# Designing a nanobody against CEMIP

The target is a domain of human CEMIP (UniProt Q8WUJ3).

Target sequence: NDFAYIEVDGKKYPSSEDGIQVVVIDGNQGRVVSHTSFRNSILQGIPWQLFNYVATIPDNSIVLMASKGRYVSRGPWTRVLEKLGADRGLKLKEQMAFVGFKGSFRPIWVTLDTEDHKAKIFQVVPIPVVKKKKL

Starting nanobody, numbered sequentially along the chain: QVQLVESGGGLVQPGGSLRLSCAASGFTFSSYDMTWVRQAPGKGPEWIAYIYSGGDTMEDDSTKGRFTISRDNAKNTLYLQMTSLKPEDTALYYCARGFSEWSPFDYRGPGTQVTVSS

All structures and binding changes here are computed predictions, not experimental observations.

## Variant 1

Q: Binder E59 makes a backbone hydrogen bond with target R74, while G98 and S103 in CDR3 have no steady contacts. Is predicted binding preserved, improved, or reduced following E59R, G98D and S103G?

A: Reduced, so the starting design stays. The variant cannot be placed reliably on the target, leaving no contacts to explain the loss.

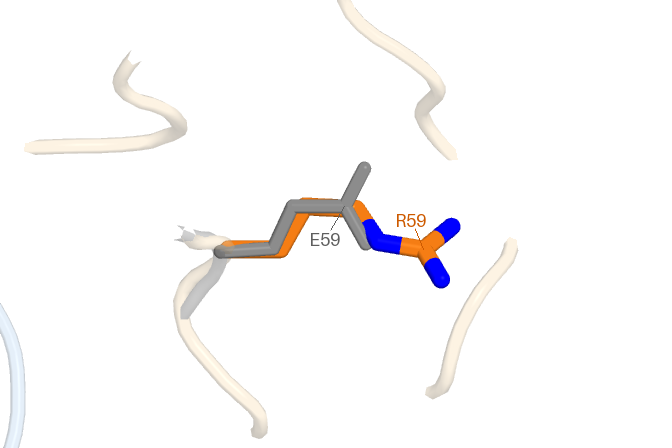
E59R, with the old binder overlaid on the new pose (old side chain gray, new orange; target residues, blue when drawn, are too distant here). Only one of the repeated predictions is pictured each time, with dashes for its possible hydrogen bonds; the discussion ignores those that don't recur across predictions.

## Variant 2

Q: Binder S31, S53 and G54 lack steady contacts, and E59 has its backbone bond to target R74. Is predicted binding gained or reduced with S31D, S53D, G54S and E59R?

A: Gained, and all four replacements carry forward. Binder S54 grazes target R88, while the other three have no lasting partner. The new aspartates may complement this arginine-rich surface from a distance, but direct contacts do not explain the gain.

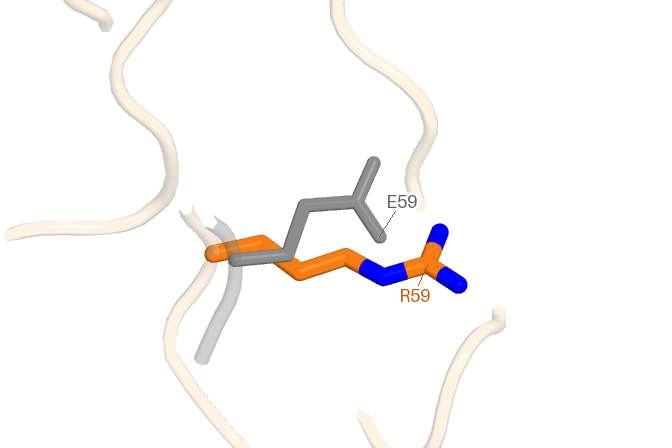
E59R, with no target residue near enough to draw.

## Variant 3

Q: Binder G98 brushes target W48, P104 makes a backbone hydrogen bond with target N52, and Y32 has no steady contact. Is the Y32H, G98V, P104Y variant predicted to bind more strongly or weakly than the best design so far?

A: Far more weakly, and it is dropped. No dependable pose emerges. Both variants that replace G98 share this result, suggesting that CDR3 needs glycine's small size or flexibility there, though neither isolates it.

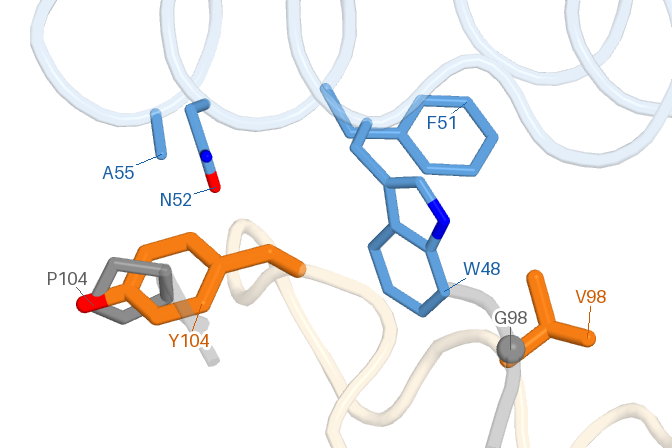
P104Y and G98V beside target W48, F51, N52 and A55.

## Variant 4

Q: Binder T35 rests on target I46, and F99 on target F51, R79 and K83. Binder P104 bonds to target N52, and F105 skims target W48 and N52. Are T35F, F99W, P104Y and F105H tolerated without loss of predicted affinity?

A: Yes, and predicted affinity even improves, so all four are kept. W99 retains the old contacts and adds target V54, A55 and V80. Y104 lies against target W48, F51 and N52, F35 meets target W48, and H105 has no steady partner.

The larger aromatic rings plausibly cover more of the hydrophobic surface of the target's helices, though no replacement can take sole credit. Tyrosine at 104 is evidently acceptable here, adding to the suspicion of G98V in variant 3.

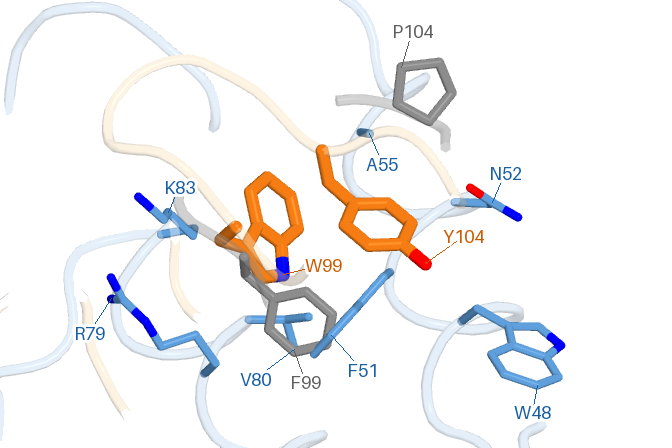
F99W and P104Y with target W48, F51, N52, A55, R79, V80 and K83.

## Variant 5

Q: Neither binder Y32 nor W102 now touches the target steadily. Is modelled binding preserved, improved, or reduced following Y32H and W102K?

A: Preserved, and the best design so far is unchanged. H32 and K102 also lack partners, which probably explains the tolerance, although some contacts rearrange elsewhere.

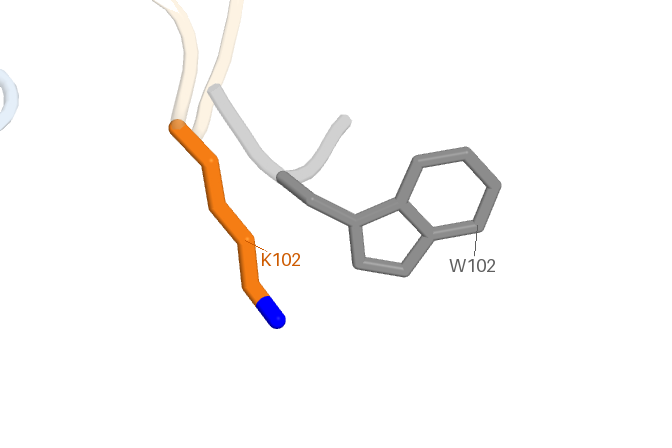
W102K, with the old binder overlaid on the new pose and no target residue in range.

## Variant 6

Q: Binder F35 leans on target W48, while D31 and W102 make no lasting contact. Is predicted binding gained or reduced with D31E, F35I and W102K?

A: Neither; it is essentially unchanged, and the variant is set aside. I35 touches target P76 instead, and binder E31 and K102 remain free. One hydrophobic contact seems to substitute for another.

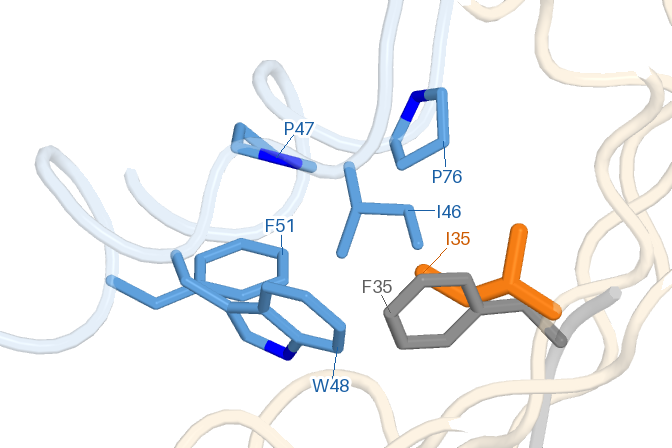
F35I among target I46, P47, W48, F51 and P76.

## Variant 7

Q: Binder Y50 contacts target F51, P76 and R79; M58 covers target G75 and P76; and Y104 meets target W48, F51 and N52. Is the Y50R, M58Y, Y104I variant expected to be a stronger or weaker binder than the best design so far?

A: Much weaker in the prediction, with no reliable pose, and it is discarded. Arginine at 50 would bring positive charge near target R79, and isoleucine at 104 removes a broad ring. Either could hurt, but their effects are not separated.

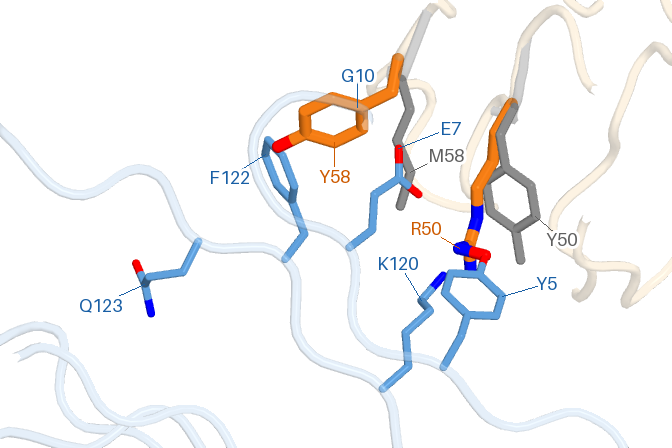
Y50R and M58Y, with the old binder overlaid on the new pose, near target Y5, E7, G10, K120, F122 and Q123.

## Variant 8

Q: Binder F35 still sits against target W48, and Y32 has no steady partner. Are Y32H and F35L tolerated without loss of computed affinity?

A: Yes, with computed affinity about unchanged; the variant is not adopted. L35 contacts target I46, and binder W102 reaches target K83, L84 and K102, while some other contacts lapse. Position 35 appears to accept several hydrophobic shapes.

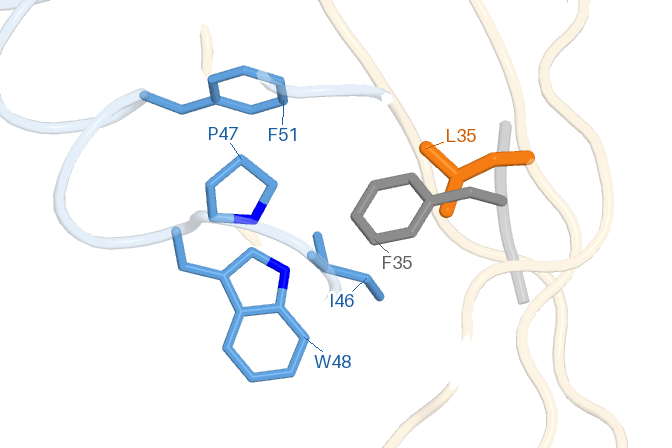
F35L beside target I46, P47, W48 and F51.

## Variant 9

Q: Binder Y32, W102 and Y107 have no steady contacts, and F35 touches target W48. Is predicted binding preserved, improved, or reduced following Y32H, F35I, W102K and Y107V?

A: Improved, and all four carry forward. The pose shifts: I35 meets target P76, binder K102 grazes target N52, and H32 and V107 have no steady partners. Binder D60 and E101 gain salt bridges to target R74 and K83, respectively, and binder A96 reaches target I46. Binder P45, Y94 and S100 lose contacts.

The other three replacements appear in earlier neutral variants, so Y107V is the likeliest contributor, perhaps by letting the nanobody settle differently. It may still depend on the combination.

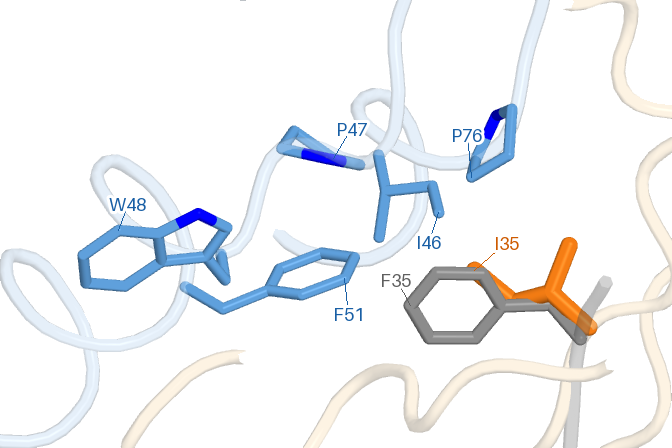
F35I with target I46, P47, W48, F51 and P76.

## Variant 10

Q: Binder S100 and K102 lightly touch target A55 and N52, respectively, and V107 has no steady contact. Is modelled binding gained or reduced with S100V, K102R and V107Y?

A: Reduced, so none is kept. V100 only brushes target A55, and R102 and Y107 find no partner. The binder loses the D60 bridge to target R74, the A96 contact with target I46 and the Y104 contact with target W48, suggesting an indirect effect on its seating.

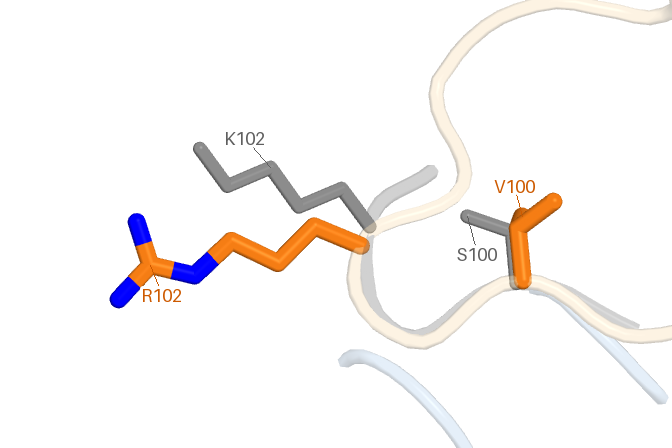
S100V and K102R, with no target residue close enough to show.

## Variant 11

Q: Binder S103 skims target N52 and T56, while V107 lacks a partner. Is the S103G, V107Y variant predicted to be a stronger or weaker binder than the best design so far?

A: Weaker, and it is dropped. G103 loses those light contacts, Y107 grazes target W48, and binder D60 again loses its bridge to target R74. Binder Y50 and W99 also lose some packing. A looser loop or the returning tyrosine could be responsible.

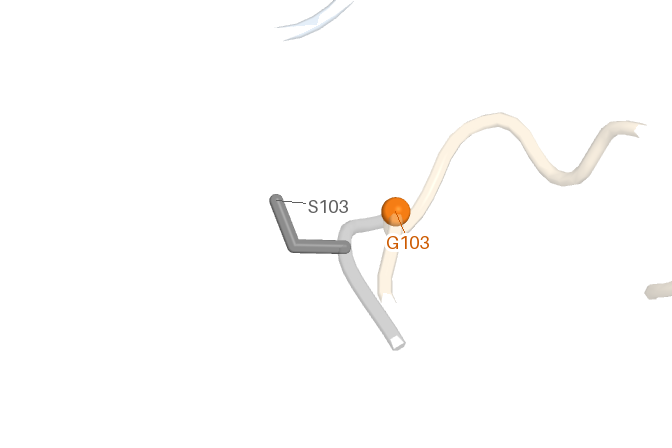
S103G, with the old binder overlaid on the new pose and no target residue nearby.

## Variant 12

Q: Binder M58 lies against target P76 and R79. Is M58Y tolerated without loss of predicted affinity?

A: Yes, with predicted affinity about the same, and M58 stays. Y58 rests on target G75 and hydrogen-bonds to its backbone. Any benefit may be offset as binder D61 loses its bridge to target R74 and binder R59 nears the like charges of target R74 and K91. M58Y alone is therefore unlikely to explain variant 7.

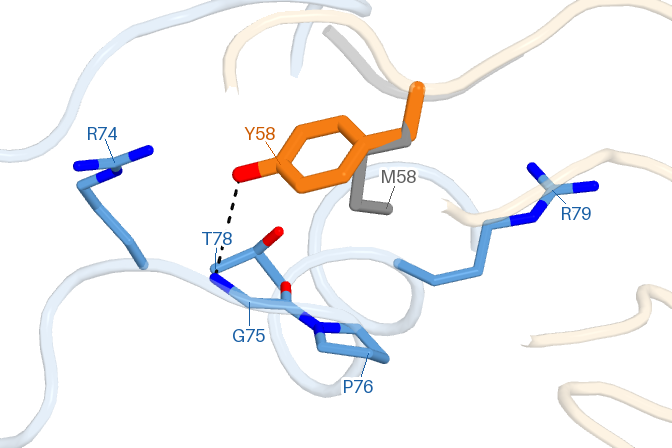
M58Y beside target R74, G75, P76, T78 and R79.

## Variant 13

Q: Binder I35 touches target P76, while R59 and V107 have no steady contacts. Is computed binding preserved, improved, or reduced following I35T, R59E and V107Y?

A: Probably reduced, and the variant is not kept. T35 contacts target I46, binder A96 loses that same partner, and E59 and Y107 remain free. The more polar threonine or the bulk at 107 might contribute.

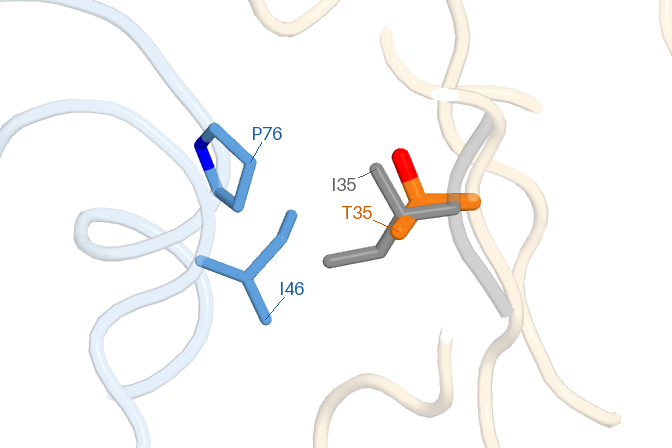
I35T with target I46 and P76.

## Variant 14

Q: Binder D53 just reaches target R79, and V107 has no lasting contact. Is predicted binding gained or reduced with D53E and V107Y?

A: Reduced, so neither is retained. The longer E53 forms a salt bridge with target R79, and Y107 brushes target W48. However, binder D61 loses its bridge to target R74, and Y104 leaves target W48. Every variant restoring Y107 fares worse or probably worse, which implicates that replacement without isolating it.

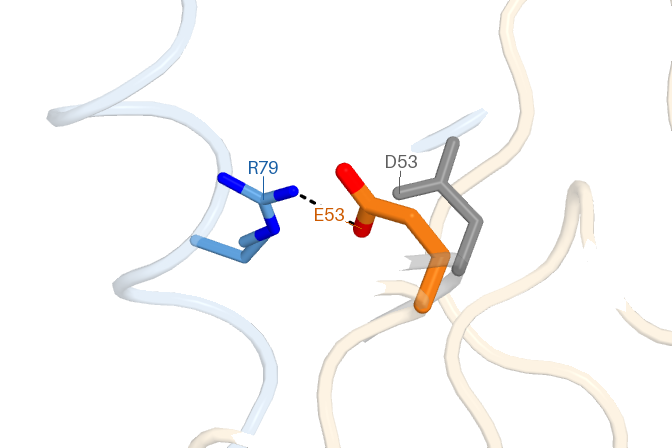
D53E beside target R79.

## What the predictions favor

Variant 9 is the best overall. It is predicted to bind far better than the starting design, with moderate confidence in its modelled interface.

Final sequence: QVQLVESGGGLVQPGGSLRLSCAASGFTFSDHDMIWVRQAPGKGPEWIAYIYDSGDTMRDDSTKGRFTISRDNAKNTLYLQMTSLKPEDTALYYCARGWSEKSYHDVRGPGTQVTVSS

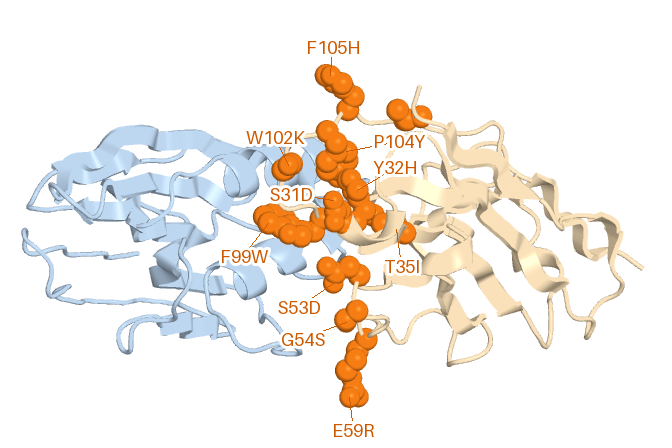
The final complex, with the target pale blue, the binder pale orange and side chains that differ from the start as orange spheres.

The predictions favor aromatic side chains against the target's helices. Binder W99 spans target F51, V54, A55, R79, V80 and K83, while Y104 covers target W48. Binder Y50 meets target P76 and R79, and Y52 contacts target R79, E82 and R88. Hydrophobic residues cover the neighboring surface: binder V37 and A96 on target I46, and binder I35, W47 and M58 on target P76. Positions 35 and 58 allow some variety.

Around this core, acidic side chains suit the target's positive charges. Binder D33 pairs with target R79, D56 with target R88, D60 and D61 with target R74, and E101 with target K83. An added salt bridge does not guarantee a predicted gain, however.

On evidence from combined replacements only, the predictions favor keeping binder G98 and V107, and avoiding a larger residue at 98, tyrosine at 107, or the joint loss of the aromatic rings at 50 and 104.